A binding site that mixes exposed hydrocarbon with acidic and basic side chains poses a problem of balance: a partner must cover the nonpolar surface while compensating any polar group that it takes out of water. The BRCT domain of DNA ligase 4 from Yarrowia lipolytica presented such a site to an 89-residue minibinder. All structures and binding outcomes described here were predicted by computer, not measured.

The target sequence was: RPTSVFKATSFAVLSDMSSPRYMSKAAVENLIKKHGGTVFQTVEGPHTIPVADTRTIKVQALTKRVHGVDVIRPNWLLDCINEEKLVALEPRNL

The starting binder, the first parent sequence, was: MSDTDPVPYRRRDLSPDTIEIIIDDASARDAVRRRLRRARAEARAAGDPDGLFYFLIEPLESGRGIRVTFWFAPEKAAQVVAVIERLSQ

In silico complex, binder last:
């Protein structure tokens, strides 16, 4: 019944979700896995999508290391789940 | 199930930004999903980039129904409730 919308997609969750409501980092990771995604604790390479709502130490370290990296807000995950496909990134997801 | 069929539900307001509904009919999943996607698309077209709310649909542990959880900015609660109430017509 859960979709596999994140099949073949890898994520690193670098903060709790604060919007649209609070979910812990672990809960966000479980949501990703429930929908077919793979979760790493760090950005493993260009194929790992960094996800965060706040500027944690991990986010700060990533943005120093990779100039111009897009850190995706967790609301994008909800958009994808709601649409049952990977949707185009919009400014509200960044 | 038709997108226009009434969908009875039980509602629980979990917090100012979260509502849960329970629908005791697992077959309603796809029709409910389509109606909620449509409501979100209409809100985006009307100028709300977040689509009014986000939702997740999960099977009940019993397997005989679904739980739909809505998340929204508290000031949008009346609009979200209107969408929910239209499910039952």
């Amino acid at each position: 019944r859960p979709t596999s919308v994140f099949k073949a997609t890898s994520f690193a969750v670098l903060s709790d979700m604060s919007s649209p409501r609070y979910m812990s980092k672990a809960a966000v990771e479980n949501l990703i896995k429930k929908h077919g995604g793979t979760v790493f604790q760090t950005v493993e390479g260009p194929h790992t999508i960094p996800v965060a709502d706040t500027r944690t130490i991990k986010v700060q370290a990533l943005t120093k290391r990779v100039h111009g990296v897009d850190v995706i807000r967790p609301n994008w995950l909800l958009d994808c789940i709601n649409e049952e496909k990977l949707v185009a990134l919009e400014p509200r997801n960044l | 199930m038709s997108d226009t069929d009434p969908v009875p539900y039980r509602r629980r307001d979990l917090s100012p930004d979260t509502i849960e509904i329970i629908i005791d009919d697992a077959s309603a999943r796809d029709a409910v999903r389509r109606r909620l996607r449509r409501a979100r698309a209409e809100a985006r077209a009307a100028g709300d980039p977040d689509g009014l709310f986000y939702f997740l649909i999960e099977p009940l542990e019993s397997g005989r129904g679904i739980r739909v959880t809505f998340w929204f900015a508290p000031e949008k609660a009346a609009q979200v409730v209107a969408v929910i109430e239209r499910l039952s017509q």

Residues belong to the binder unless marked as the target's.

Changing Arg33 to Gln and Arg44 to Lys, both in the first helix, left predicted binding essentially as it was. Gln33 traded a salt bridge with target Glu84 for a hydrogen bond and let go of the backbone of target Asn82. Lys44 paired with target Glu83, whereas Arg44 had lain near the like charge of target Arg92. Gains and losses may have cancelled, and the parent sequence was kept.

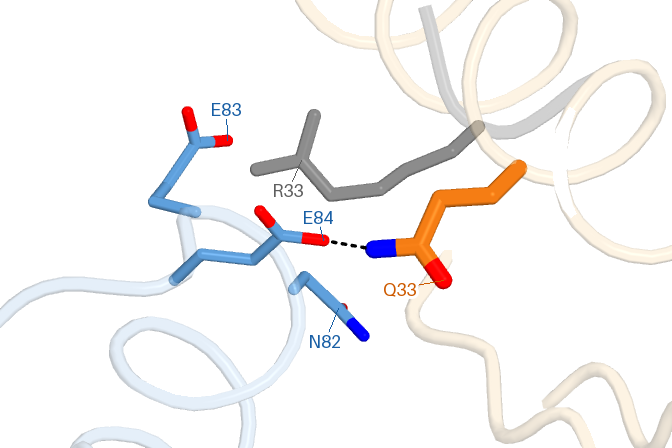
Arg33 to Gln, with the old side chain gray, the new one orange, and target Asn82, Glu83 and Glu84 blue. Here and below, any dashes link polar atoms that lie close in one sampled model; some don't hold up in repeat predictions, and the text doesn't count them.

The variant with Leu56 to Tyr and Pro59 to Asp was predicted to bind less favorably than the parent sequence. Both sat in the third strand, where Leu56 had nestled against target Leu31, Leu78 and Ile81 and Pro59 had only grazed target Arg1. No reliable complex emerged, but tyrosine may have been too bulky for that aliphatic patch.

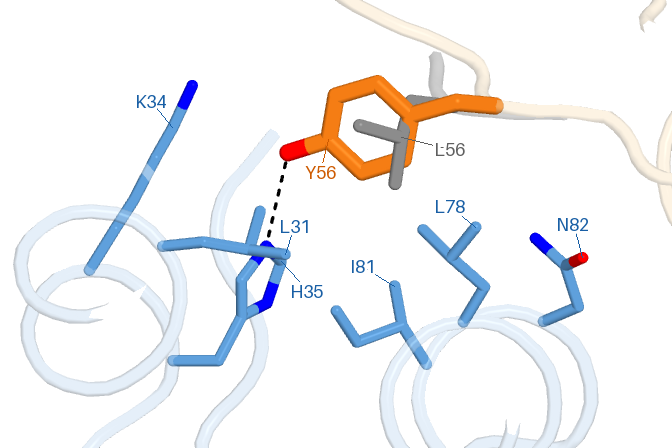
Leu56 to Tyr, near target Leu31, Leu78 and Ile81.

Introducing Arg33 to Val and Phe55 to Leu lowered predicted binding and left the binder's placement uncertain. Valine could not have kept the salt bridge to target Glu84, and leucine may have covered target Asn82 less well than the flat ring on the third strand had.

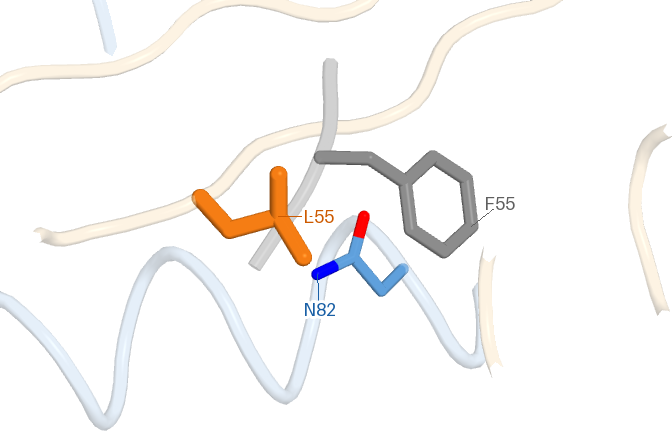
Phe55 to Leu, beside target Asn82.

The effect of Glu58 to Asn with Ile66 to Ala was to reduce modelled binding. Glu58, in the third strand, had formed a salt bridge with target Lys34, whereas Ile66, in the fourth, had no lasting target contact. Loss of the charge was a possible cause, with no dependable structure to confirm it.

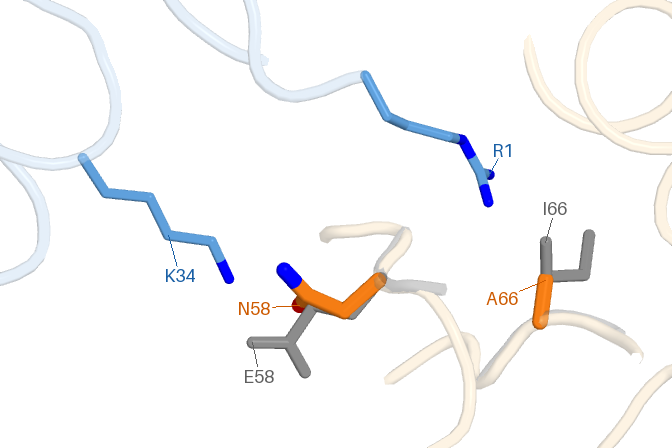
Glu58 to Asn and Ile66 to Ala, overlaid on the parent pose, with target Arg1 and Lys34.

With Phe55 to Met and Glu58 to Gln, computed binding was less favorable than for the parent sequence. The geometry was unresolved, but methionine removed the ring beside target Asn82, and glutamine kept the reach of glutamate without its charge for target Lys34. Either could have mattered.

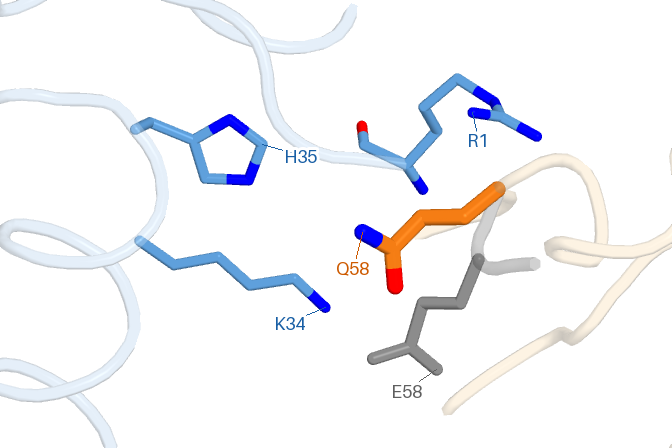
Glu58 to Gln, near target Arg1, Lys34 and His35.

Introducing Arg29 to Tyr and Ile66 to Trp raised predicted binding, and this variant became the parent sequence. Arg29, in the first helix, had paired with target Glu84 but lain close to the positive target Arg1. Both new rings rested against that arginine, suggesting that packing had replaced repulsion. The gain came although Glu58 lost its salt bridge and Asp30 approached the like charge of target Glu84.

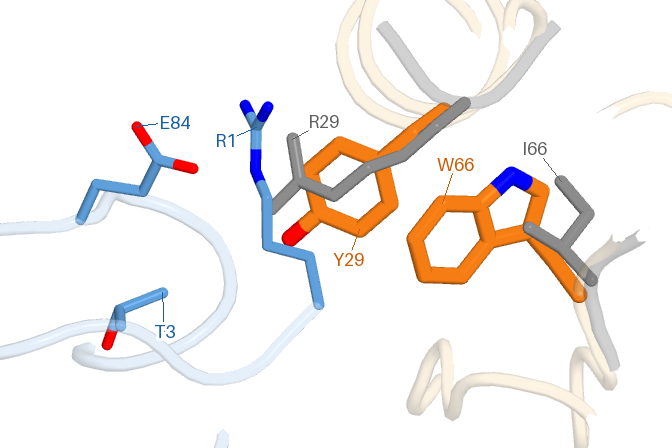
Arg29 to Tyr and Ile66 to Trp, with target Arg1, Thr3 and Glu84.

Changing Arg33 to Glu and Arg44 to Tyr sharply reduced predicted binding, leaving no trustworthy pose. In the parent sequence, these arginines had formed salt bridges with target Glu84 and Asp79, respectively. Removing two positive charges and presenting a carboxylate to this acidic stretch probably turned attraction into repulsion.

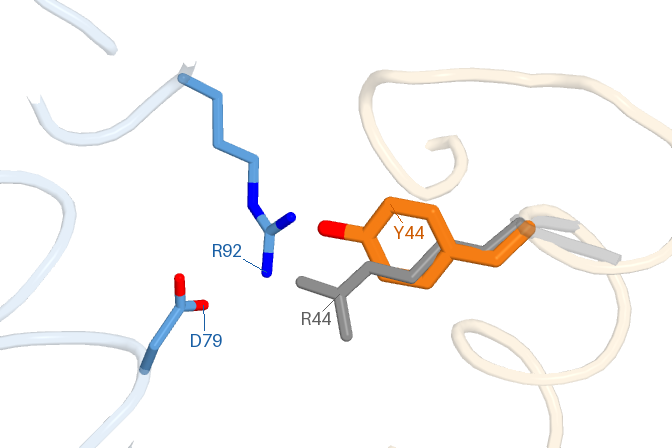
Arg44 to Tyr, overlaid on the parent pose, with target Asp79 and Arg92.

The variant with Tyr29 to Arg and Trp71 to Phe was predicted to bind more favorably and became the parent sequence, retaining Trp66. The restored Arg29 lay against target Arg1 and added a hydrogen bond to its backbone. In the fourth strand, Phe71 touched target Pro20, Arg21 and Leu78 just as tryptophan had, so the smaller ring apparently sufficed. Meanwhile, Arg37 in the first helix gained hydrogen bonds to the backbone of target Asn82 and Glu83, Arg33 lost its bond to the former, and Asp30 no longer sat near target Glu84. Neither substitution could be credited alone.

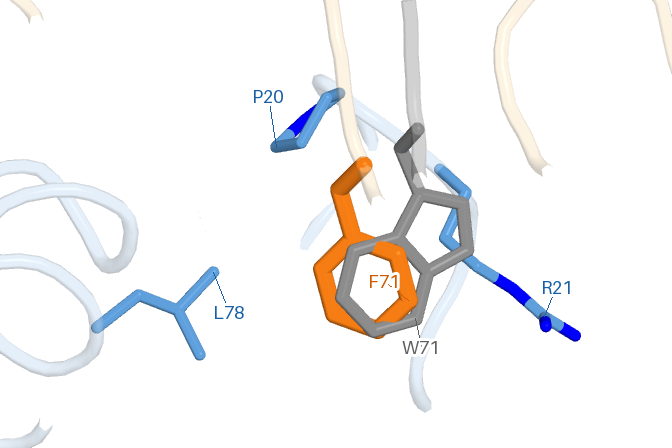
Trp71 to Phe, with target Pro20, Arg21 and Leu78.

Introducing Arg40 to Ala and Phe55 to Val greatly lowered modelled binding. From the first helix, Arg40 had bridged target Asp79 and Glu83 and, like Phe55, leaned on target Asn82. The shorter side chains presumably left these residues uncovered, although the complex could not be placed with confidence.

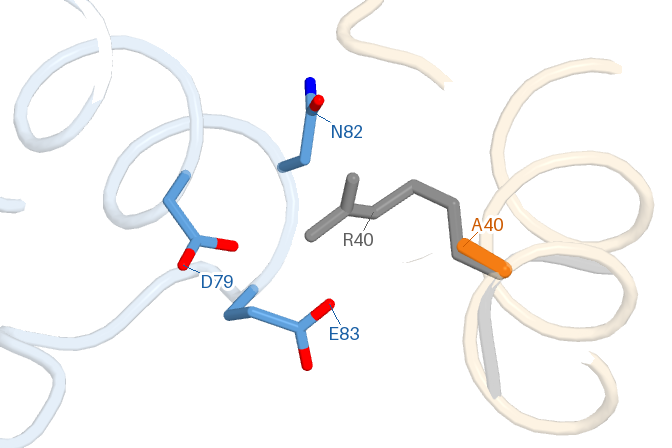
Arg40 to Ala, overlaid on the parent pose, with target Asp79, Asn82 and Glu83.

The effect of Arg44 to Leu with Tyr54 to Phe was a steep fall in predicted binding. Arg44 had by now paired with target Glu83, while Tyr54, in the third strand, had lain against target Asn75, Leu78 and Asp79. No clear pose resulted, but both substitutions stripped polar groups from a largely polar neighborhood, which may explain the loss.

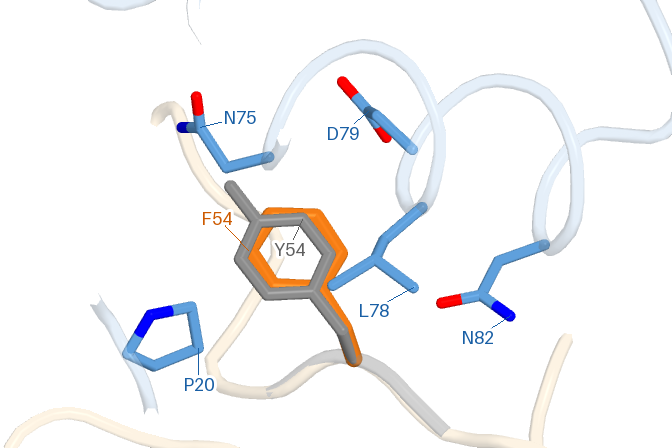
Tyr54 to Phe, overlaid on the parent pose, near target Asn75, Leu78 and Asp79.

A variant with two loop substitutions, Pro49 to Glu and Phe53 to Val, was computed to bind far less favorably than the parent sequence. Pro49 had touched target Arg92 and hydrogen-bonded to it through the binder's backbone, while Phe53 had only brushed target Asn82. The new arrangement was uncertain; perhaps proline's rigidity had held the loop in position.

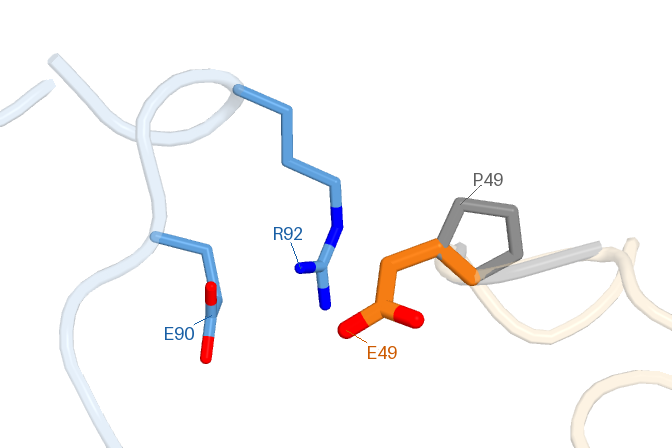
Pro49 to Glu, overlaid on the parent pose, with target Glu90 and Arg92.

Introducing Asp17 to Tyr and Phe55 to His lowered predicted binding severely and gave no settled complex. Asp17, in a loop, had made only glancing contact with target Pro20 and Arg21. Tyrosine might have crowded that edge, or the smaller, more polar histidine ring might have fitted poorly against target Asn82.

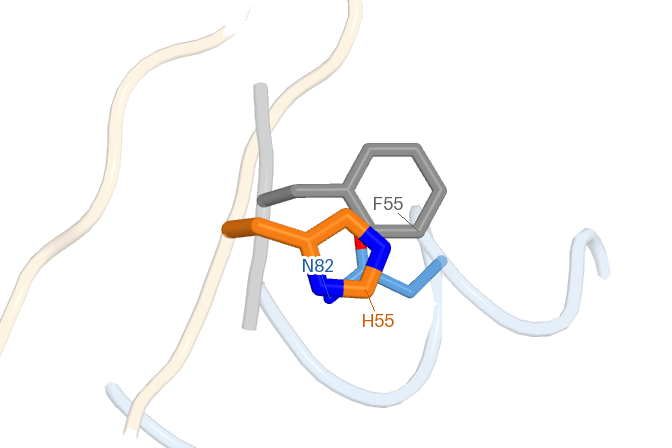
Phe55 to His, beside target Asn82.

Changing Arg29 to Ser and Leu56 to Ala greatly reduced modelled binding. Serine was probably too short to reach target Arg1, and alanine too small to fill the space among target Leu31, Leu78 and Ile81, though no reliable structure showed this.

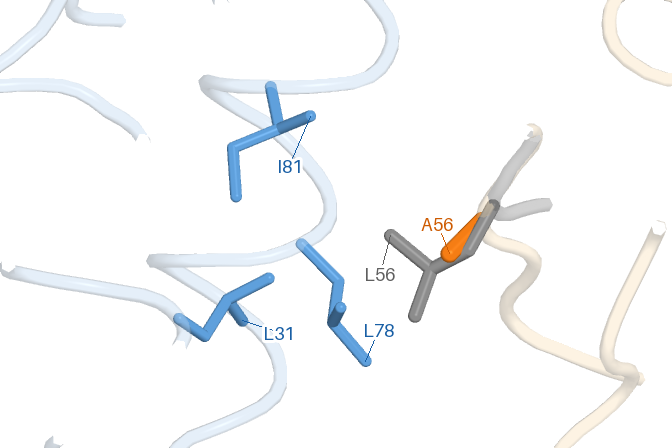
Leu56 to Ala, with target Leu31, Leu78 and Ile81.

With Arg37 to Met and Phe55 to Arg, predicted binding was much less favorable than for the parent sequence, and the pose was ill defined. Methionine could reproduce neither the salt bridge to target Glu84 nor the hydrogen bonds to the adjacent target backbone. Arg55 may also have been costly to take out of water beside target Asn82.

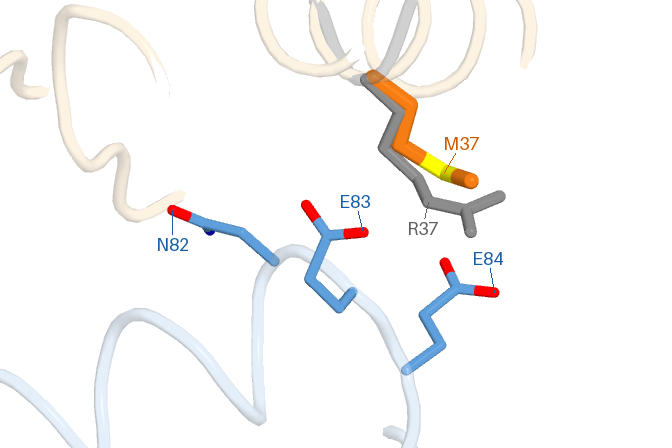
Arg37 to Met, overlaid on the parent pose, with target Asn82, Glu83 and Glu84.

Introducing Arg37 to Gly and Phe55 to Trp also lowered computed binding steeply, again without a dependable complex. Glycine gave up the same polar contacts and may have loosened the helix, while tryptophan may have been too large to lie against target Asn82.

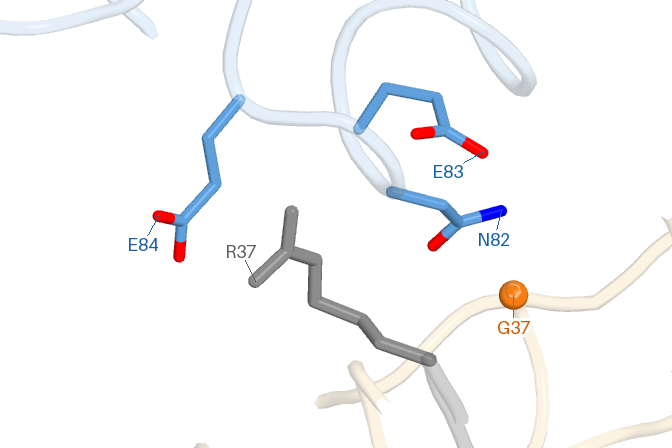
Arg37 to Gly, with target Asn82, Glu83 and Glu84.

The effect of Tyr54 to Glu with Gln79 to Arg was to boost predicted binding, and this variant became the parent sequence. Where tyrosine had covered target Asn75, Leu78 and Asp79, Glu54 hydrogen-bonded to target Asn75 and formed a salt bridge with target Arg92, apparently outweighing its closeness to the negative target Asp79. The binder also shifted: Arg29 left target Arg1 for target Glu84 and the backbone of target Asn82, while Arg33 and Arg37 lost their respective bonds to those partners. Arg79, in the second helix, made no persistent target contact, so Glu54 was the likelier cause, although it was not tested alone.

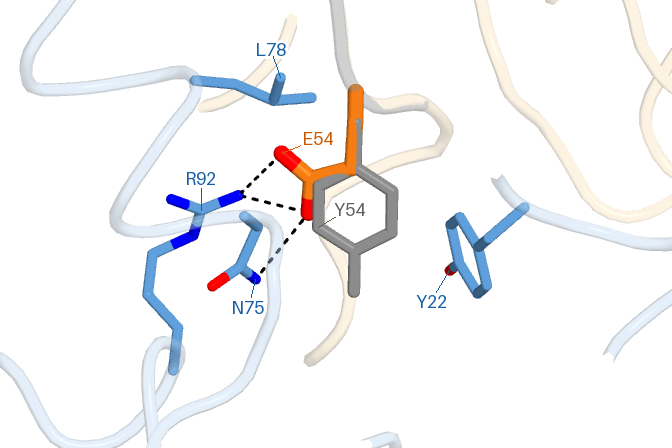
Tyr54 to Glu, with the old binder overlaid on the new pose, near target Tyr22, Asn75, Leu78 and Arg92.

The variant with Phe55 to Tyr and Leu56 to Tyr was predicted to bind far less favorably than the parent sequence. Both tyrosines kept the old contacts, and Tyr56 added a hydrogen bond to target His35, so the local contacts did not explain the loss. The larger side chains may have disturbed the first helix, where Arg29 released target Asn82 and Glu84, and Arg33 left the former to pair with the latter.

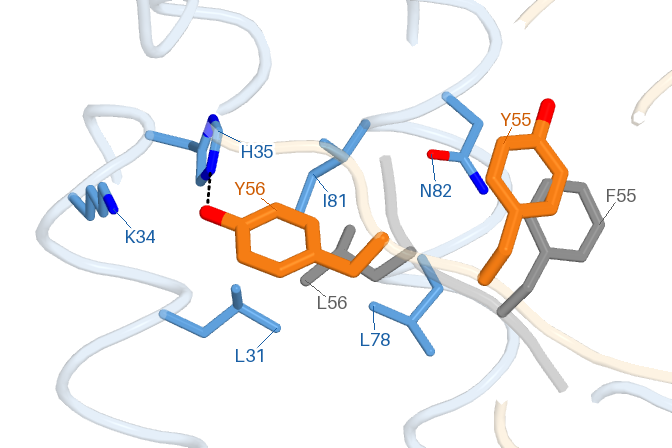
Phe55 to Tyr and Leu56 to Tyr, near target Leu31, His35, Leu78, Ile81 and Asn82.

Introducing Arg29 to Ala and Leu56 to Lys greatly lowered predicted binding and left the pose undetermined. Alanine could not keep the hydrogen bonds from Arg29 to the backbone of target Ile81 and Asn82, and lysine probably carried an unpaired charge into the aliphatic patch.

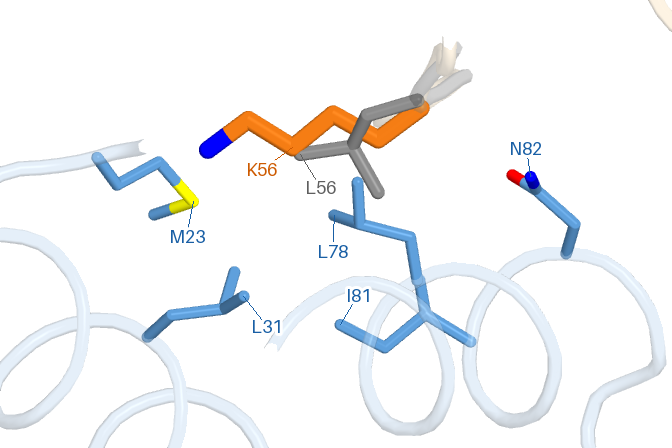
Leu56 to Lys, near target Met23, Leu31, Leu78 and Ile81.

The best design was therefore the last parent sequence, which carried Tyr54 to Glu, Ile66 to Trp, Trp71 to Phe and Gln79 to Arg. Its predicted binding was far better than that of the starting binder, and its interface was modelled with confidence.

Its sequence was: MSDTDPVPYRRRDLSPDTIEIIIDDASARDAVRRRLRRARAEARAAGDPDGLFEFLIEPLESGRGWRVTFFFAPEKAARVVAVIERLSQ

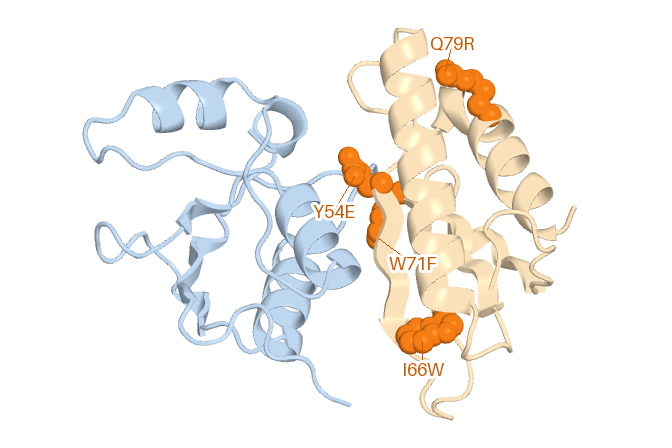
The final complex, with the target pale blue, the binder pale orange, and side chains that differ from the start as orange spheres.

The predictions favored a nonpolar center ringed by complementary charges. At the center, Leu56 offered a medium-sized aliphatic side chain to target Leu31, Leu78 and Ile81, and Phe71 laid a ring against target Tyr22, Met23 and Leu78. Phe55 covered target Asn82, which also hydrogen-bonded to the binder's backbone at positions 55 and 57. Around them, arginines at 29, 33, 37 and 40 engaged the target's acidic stretch from Asp79 to Glu84, while Asp50, Glu54 and Glu58 paired with target Arg55, Arg92 and Lys34, respectively.

The predictions disfavored replacing Phe55, placing a small, charged or bulky aromatic residue at position 56, and, in most variants, removing positive charge from the first helix. Because every variant carried two substitutions, these preferences remained inferences from recurring patterns.